# Reading a minibinder's interface with an SCP2 domain, mutation by mutation

The target was an SCP2 domain-containing protein from the bacterial family Bacillaceae.

Target sequence: MEKEVIRMLDECKMRYHLKALMPEKPFLVTFDNGSEAMTIALGRRVELAVVSLENPEADFLITGSPGCIQELLNGKEKLSLLSRRNEVKVTGTFRGLLFVESILTLCRVHDSEPVVI

The starting design was a 72-residue minibinder with three helices.

Starting sequence: QEEEEEEEELREIVEEMAEIWEENFEIYREEETSEEFAEEIEEMREELEAAKSRSASPESFFRFLREFFENL

The two are predicted to dock like this:
């Protein structure tokens, strides 16, 4: 999970206009795969980074199997579809879901990217 | 050259995000059974359509998105 989170955040950092769209008050998102949880801070005035290895109070929570969370973080599965199929659970507002889905999709793994070197 | 690439990225992000939102609106309208969610989704769909109608440029739409995300 950590590798996929870091990869996604690195992609966000490289996309200046995407970071500029983020709220001034950092939006906290937690990914919980049942064995571990990671919280990230998404905001235009903060370093995009993992905030804590424990599950702090998040603005948006996504819970699912390790495989589902991995696919989600790589942008290979759509958050709204996984949630509709009850493969992940989402806690938060619909406005938060639109924000998180946008980040995940825009920062997805592209076919032309190196897989591993 | 770099200014042209930044403007292209702005337009691409705005267009992709609008598509992502429209897909989500469709998914939740088809599968949504909660009246609470249905009302919020319709309100946001109307907000998006109004913003698209009044935005003459990617920069105008970018400002709409930033205001939208300020209220998460």
């Amino acid at each position: 999970m950590e590798k996929e989170v870091i990869r996604m955040l690195d992609e966000c950092k490289m996309r200046y206009h995407l970071k500029a769209l983020m709220p001034e008050k950092p939006f906290l998102v937690t990914f919980d795969n049942g064995s571990e949880a990671m919280t990230i801070a998404l905001g235009r005035r903060v370093e995009l980074a993992v905030v804590s290895l424990e599950n702090p109070e998040a603005d948006f929570l996504i819970t699912g199997s390790p495989g589902c969370i991995q696919e989600l973080l790589n942008g290979k599965e759509k958050l709204s579809l996984l949630s509709r199929r009850n493969e992940v659970k989402v806690t938060g507002t619909f406005r938060g879901l639109l924000f998180v889905e946008s980040i995940l999709t825009l920062c997805r793994v592209h076919d032309s990217e190196p897989v591993v070197i | 050259q770099e200014e042209e690439e930044e403007e292209e990225e702005l337009r691409e992000i705005v267009e992709e995000m609008a598509e992502i939102w429209e897909e989500n609106f469709e998914i939740y309208r088809e599968e949504e059974t909660s009246e609470e969610f249905a009302e919020e989704i319709e309100e946001m769909r109307e907000e998006l359509e109004a913003a698209k109608s009044r935005s003459a440029s990617p920069e105008s739409f970018f400002r709409f998105l930033r205001e939208f995300f300020e209220n998460l």

The site on the target was mostly helical. It included a stretch from H17 to L21, the loop after it, a patch from K78 to R84, and a helix running through F94 to L106. Every structure and outcome here came from computational prediction, and no binding was measured.

Each design added mutations to the best binder so far, called the working design, and was compared with it.

## 1. E9→S and N71→D

Our model estimated that E9→S with N71→D left binding about the same. In the binder's first helix, E9 had only grazed the target's R15, Y16 and H17, and the shorter serine grazed just H17. In the third helix, asparagine and aspartate at position 71 both skimmed the target's R95. With so little contact, there was probably little to lose, and the starting sequence remained the working design.

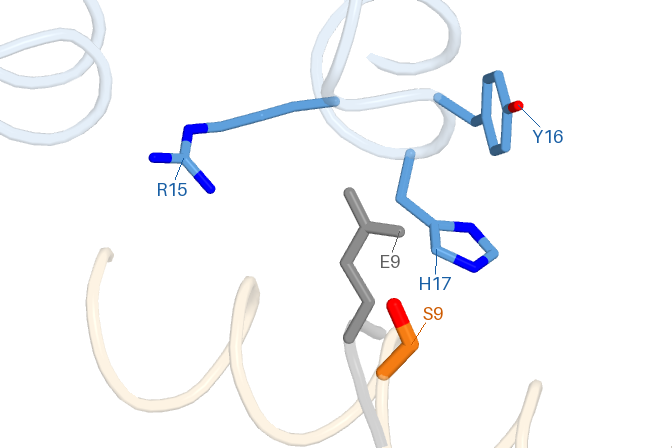
E9→S beside R15, Y16 and H17, with the old side chain in gray, the new one in orange and the target's residues in blue. These views use one predicted model apiece and draw its polar contacts as dashes; the text counts only contacts that most of the models share.

## 2. R66→K

The binder bearing R66→K was predicted to engage the target about as tightly as the working design. This third-helix arginine had rested against the target's L21. Lysine lay instead against the target's R44, bringing like charges together, and the binder's F62 lost touch with the target's A20. The rearrangement had no clear net effect and was not kept.

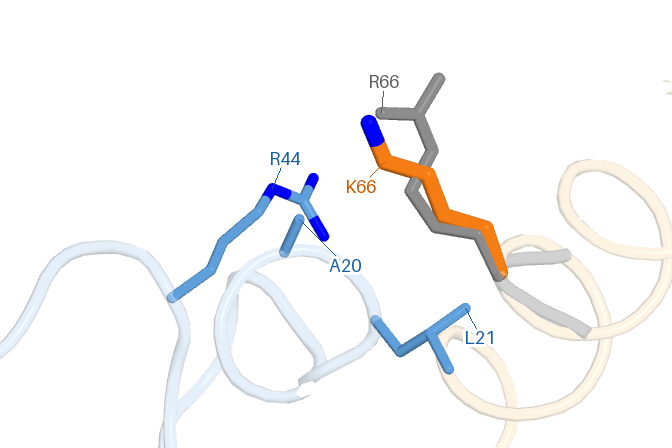
R66→K with the target's A20, L21 and R44.

## 3. E6→D

The modelled complex with the E6→D variant was about as tight as before. Near the start of the first helix, glutamate had brushed the target's H17, while aspartate sat against it and formed a hydrogen bond. An exposed hydrogen bond competes with water, which may explain why it added so little. E6 stayed.

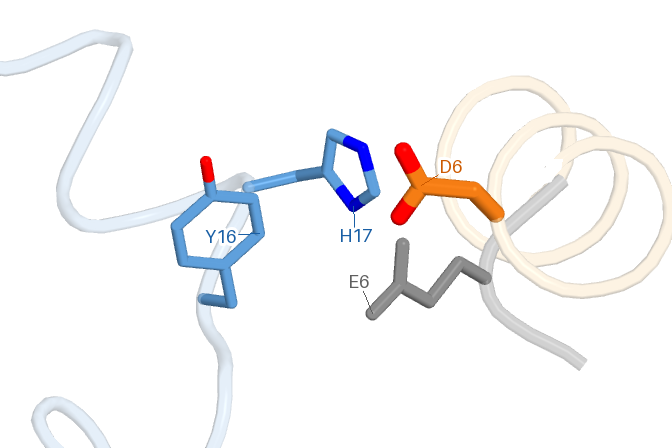
E6→D near the target's Y16 and H17.

## 4. I13→L

For I13→L, the predicted change in binding was negligible. The first-helix isoleucine had touched the target's H17 and L18, and leucine kept H17 while trading L18 for L106. Elsewhere, the binder's E40 left the target's F94, and its E47 lost a salt bridge to the target's R95. Either hydrophobic shape seemed acceptable here, and I13 was retained.

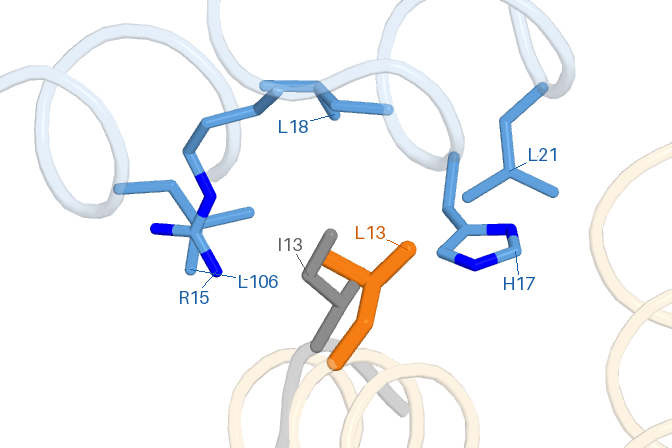
I13→L among the target's R15, H17, L18, L21 and L106.

## 5. E70→Q

Think of E70→Q as a neutral mutation for predicted binding. Both side chains lay against the target's P23 and hydrogen-bonded to the backbone of its E24. Removing this third-helix charge ended a salt bridge with the target's R44, but also relieved a like-charge encounter with E24. The effects may have cancelled, and the working design stood.

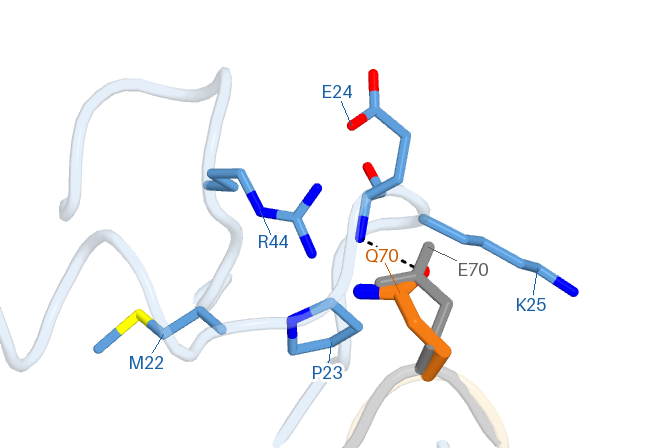
E70→Q beside the target's M22, P23, E24, K25 and R44.

## 6. E23→D and N24→S

Our model estimated that shortening these first-helix neighbors, through E23→D and N24→S, made little difference to binding. The binder's E23 had formed a salt bridge with the target's K78, which aspartate hardly reached. Its N24 had hydrogen-bonded to the target's K78 and S80 and touched L98, whereas serine bonded to S80 and E101. The binder's E9 and I27 also picked up the target's H17 and R84, respectively. This polar network appeared adaptable, but neither mutation was kept.

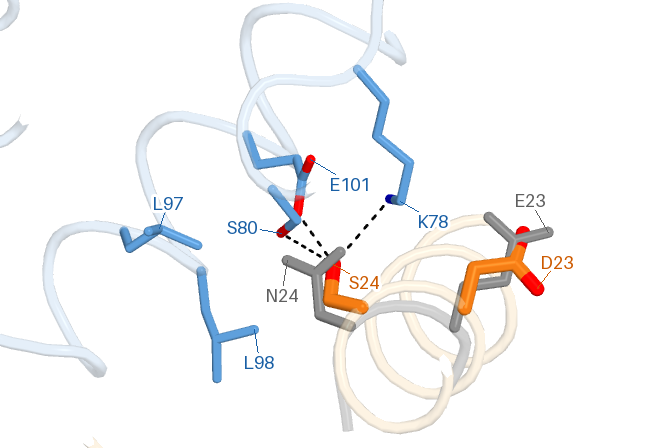
N24→S and E23→D with the target's K78, S80, L97, L98 and E101.

## 7. E23→D

The binder bearing E23→D alone was expected to hold the target about as tightly as the working design. The salt bridge to the target's K78 disappeared again, as did the hydrogen bond from the binder's N24 to that lysine. Meanwhile, the binder's E9 and M17 gained contact with the target's H17 and L106, respectively. The polar links to K78 looked dispensable, though E23 stayed.

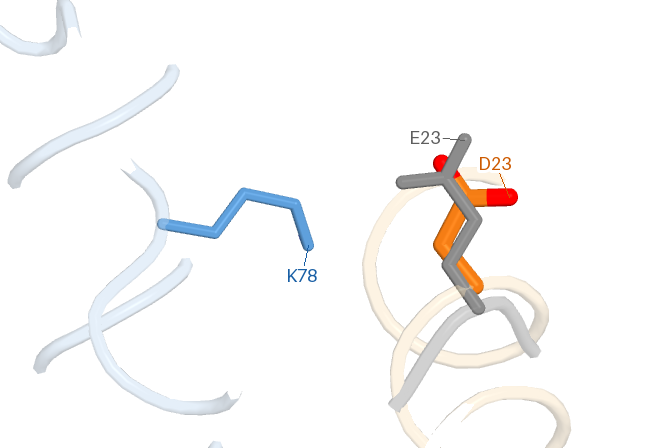
E23→D beside the target's K78.

## 8. E23→D and F68→Y

The complex with the E23→D, F68→Y variant was predicted to be about as tight as that of the working design. The binder's D23 again fell short of the target's K78. In the third helix, tyrosine preserved the contact and backbone hydrogen bond that F68 had made with the target's R95, but lost L98. The binder's I20 also slipped off the target's L106, and its N24 and I27 off K78. Since E23→D alone had been neutral, the extra hydroxyl seemed tolerated. Neither mutation was carried forward.

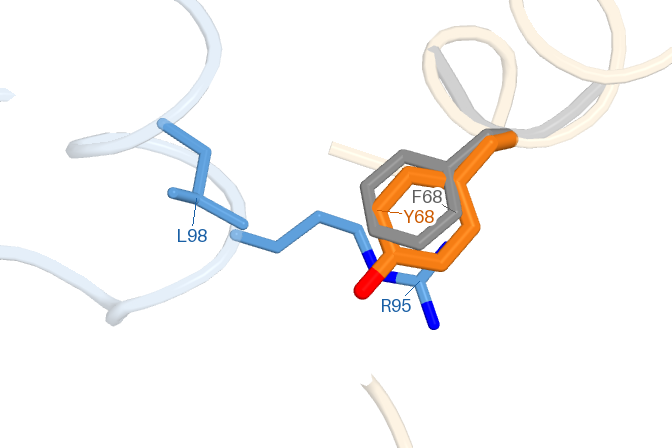
F68→Y with the target's R95 and L98.

## 9. E9→I and E31→M

Our model estimated that E9→I with E31→M boosted binding. Isoleucine settled against the target's H17, which the binder's E9 had only skimmed. In the loop after the first helix, methionine kept E31's contact with the target's R84 but gave up the salt bridge. The binder's I27 also reached R84, while its E40 left the target's F94.

Histidine's ring and arginine's long stem both offer surfaces that hydrophobic side chains can cover, which may explain the gain. Neither mutation was tested alone, so the credit belonged to the pair. This became the working design.

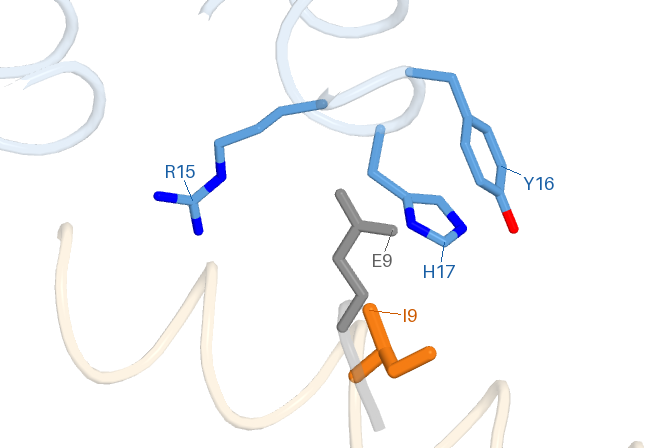
E9→I beside the target's R15, Y16 and H17.

## 10. E16→P and L72→E

Think of E16→P with L72→E as a predicted downgrade to binding. Proline still touched the target's L106, as the binder's E16 had, but it tends to disrupt a helix from within. The binder's terminal L72 had nestled among the target's P23, F27, R95 and F99, and glutamate managed only a glancing contact with R95. Contacts along the first helix shifted too, with the binder's L10 leaving the target's H17. A strained helix, a vacated hydrophobic pocket or both could have been responsible, and the pair was dropped.

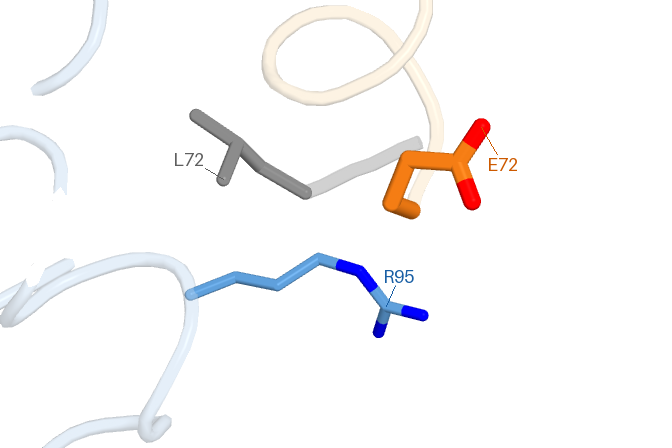
L72→E near the target's R95, with the old binder laid onto the new pose.

## 11. N71→K

For N71→K, predicted binding increased. Asparagine had hardly met the target's R95, while lysine lay against it despite their shared positive charge. The binder's E40 regained the target's F94 and hydrogen-bonded to its backbone, and the binder's I9 reached the target's I117. Contact along lysine's long carbon chain, together with these shifts, may have outweighed the repulsion. K71 joined the working design.

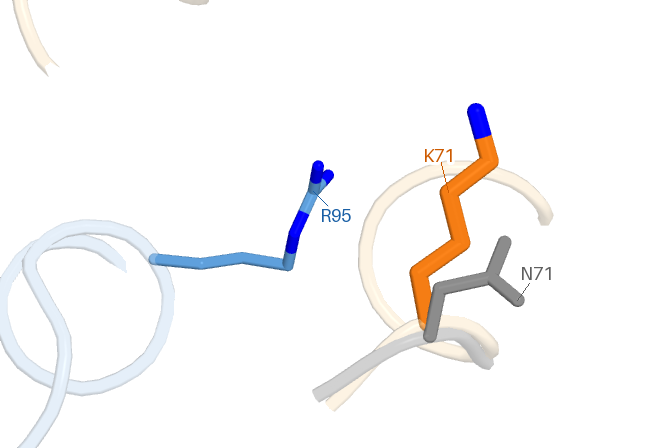
N71→K beside the target's R95.

## 12. F37→M and L72→A

The binder bearing F37→M and L72→A was predicted to engage the target less tightly than the working design. In the second helix, F37 had leaned on the target's F94, whereas methionine found no lasting partner. Alanine at position 72 still touched the target's F27 and R95, but no longer P23 or F99. The binder's L65 also lost the target's L21. An underfilled pocket at position 72 was a plausible cause, though the two mutations were not separated. Both were discarded.

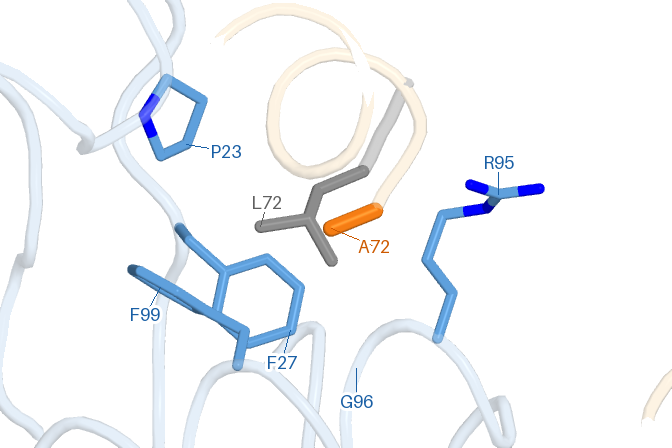
L72→A among the target's P23, F27, R95, G96 and F99.

## 13. F62→L

The modelled complex with the F62→L variant bound less tightly than the working design. This third-helix phenylalanine had spanned the target's H17 and L21, and leucine reached only L21. Polar contacts reshuffled elsewhere, including a new hydrogen bond from the binder's Y28 to the target's S83 and a lost salt bridge from its E47 to the target's R95. The broad aromatic ring probably covered this patch better, so F62 stayed.

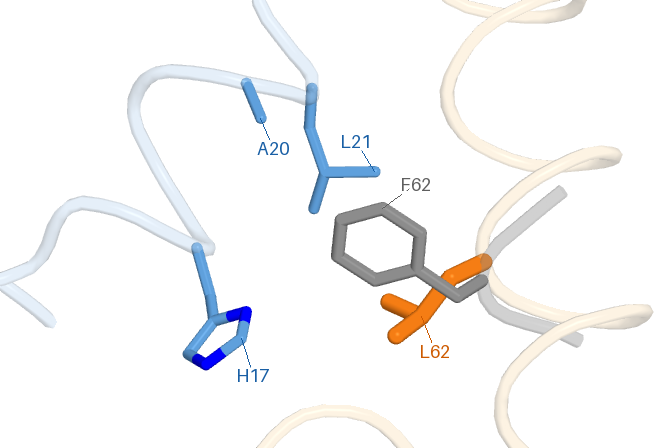
F62→L with the target's H17, A20 and L21.

## 14. I13→N and I27→S

For I13→N with I27→S, predicted binding fell sharply. Both mutations replaced first-helix isoleucines with polar residues. The binder's I13 had rested on the target's H17, while asparagine hydrogen-bonded to R15 instead. Its I27 had stretched across the target's K78, S80, L81 and R84, and serine retained only S80. The binder's E6 lost the target's H17 as well. New hydrogen bonds apparently could not replace the hydrophobic coverage, though each mutation's share was unknown. Both isoleucines stayed.

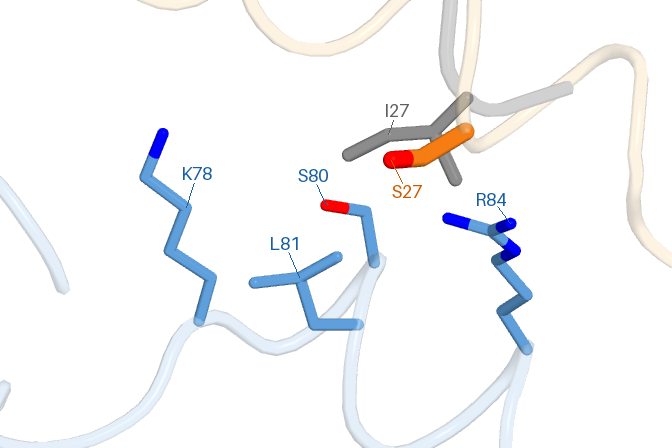
I27→S beside the target's K78, S80, L81 and R84.

## 15. F37→L

Think of F37→L as an upgrade to predicted binding. Leucine in the second helix only brushed the target's F94, where phenylalanine had made firmer contact. The binder's E40 also lost its contact and backbone hydrogen bond with F94, and its I9 left the target's I117. These losses did not explain the improvement. Leucine may have suited the binder's own fold, but that was only a guess. L37 entered the working design.

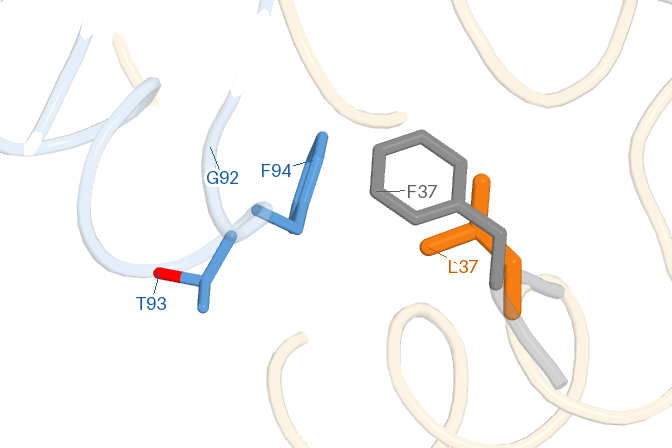
F37→L near the target's G92, T93 and F94.

## 16. W21→Y and K71→W

Our model estimated that W21→Y with K71→W diminished binding. In the first helix, tyrosine kept tryptophan's contact with the target's L98 and its hydrogen bond to S102. Nearby, however, the binder's M17 and I20 lost S102, and the target's L106 swapped I20 for M17. At position 71, tryptophan only skirted the target's R95, where lysine had lain against it. Either change could have loosened the fit, and neither was kept.

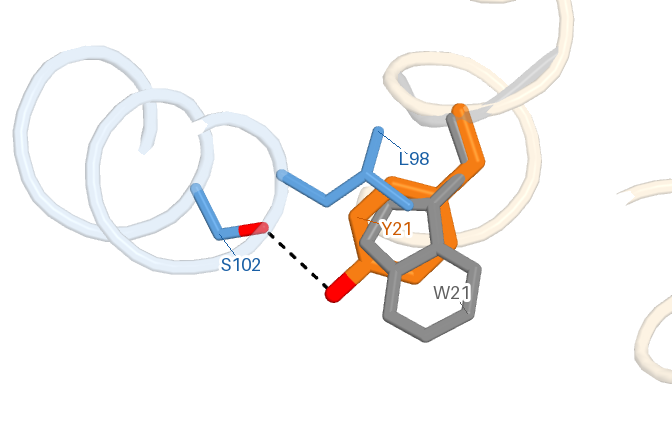
W21→Y with the target's L98 and S102.

## 17. I41→Q

The binder bearing I41→Q was expected to hold the target less tightly than the working design. Both residues at this second-helix position touched the target's F94, so the contacts alone did not explain the drop. A polar amide may have been a poorer partner for the aromatic ring, or a poorer fit between the binder's helices. I41 was retained.

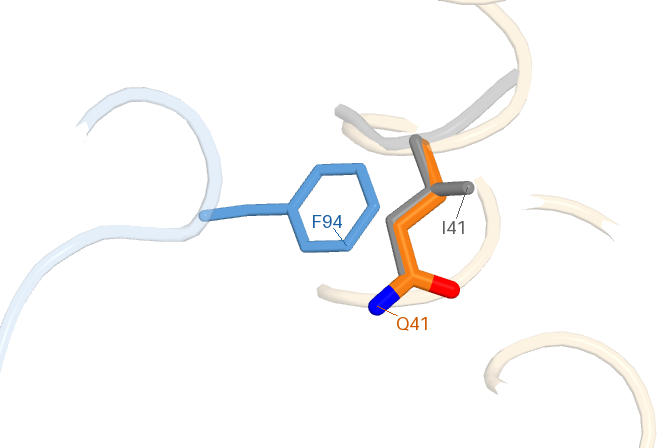
I41→Q beside the target's F94.

## 18. L72→F

The complex with the L72→F variant was predicted to bind far less tightly than the working design. Phenylalanine kept leucine's contacts with the target's P23, F27, R95 and F99 and added G96, while the binder's N24 lost the target's E101. Touching more of the target did not mean fitting it better, and the rigid ring may have crowded the pocket. Together with the glutamate and alanine designs, this suggested a preference for a medium-sized hydrophobic side chain. L72 stayed.

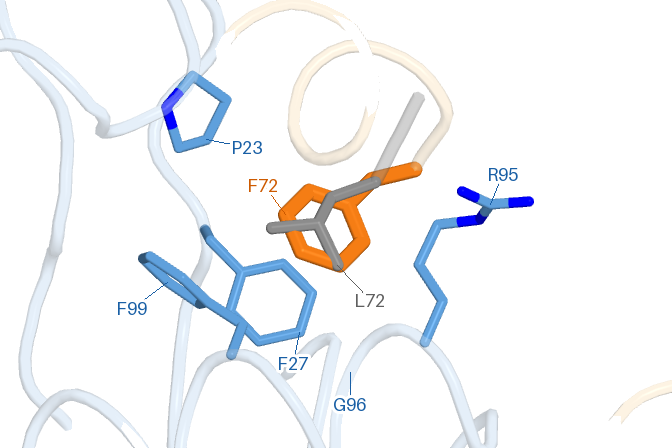
L72→F among the target's P23, F27, R95, G96 and F99.

## What the predictions favor for this target

The best binder was design 15, which carried E9→I, E31→M, F37→L and N71→K. It was predicted to bind far better than the starting design, with a confidently modelled interface.

Final sequence: QEEEEEEEILREIVEEMAEIWEENFEIYREMETSEELAEEIEEMREELEAAKSRSASPESFFRFLREFFEKL

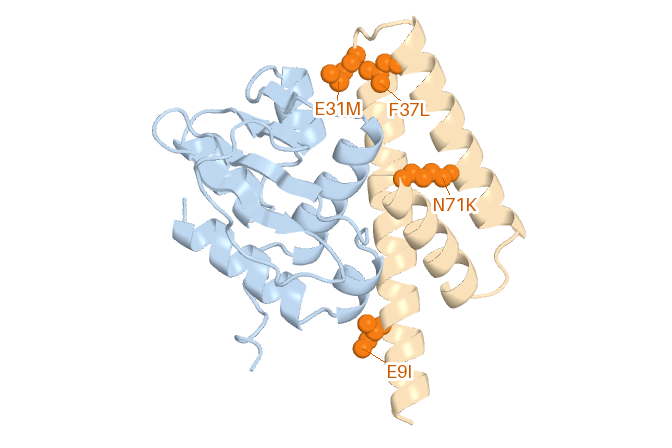
The whole final complex, with the target in pale blue, the binder in pale orange and the side chains that differ from the start as orange spheres.

The predictions favored hydrophobic coverage with side chains of the right size. The clearest cases were the binder's L72 in the pocket formed by the target's P23, F27, R95 and F99, its aromatic F62 over the target's H17 and L21, and its I41 against the target's F94. Paired mutations also supported keeping the binder hydrophobic at position 13, by the target's H17, and at position 27, by the target's L81. The binder's M17, I20, W21, F25, F68 and F69 covered the target's surface around L21, L98, F99 and S102, though most were never varied.

Around the edges, the model preferred the binder's I9 and M31 as a pair, lysine at 71 alongside the target's R95, and leucine over phenylalanine at 37. Conservative swaps at binder positions 6, 23, 24, 66 and 70 mattered little, even when they broke salt bridges.

The changes to avoid in the binder, by these predictions, were a bulky ring at 72, leucine in place of the ring at 62, glutamine at 41, and polar residues at 13 and 27 together. A small or charged residue at 72, proline at 16, methionine at 37, and tyrosine at 21 with tryptophan at 71 also warranted caution, although each appeared only in a double mutant.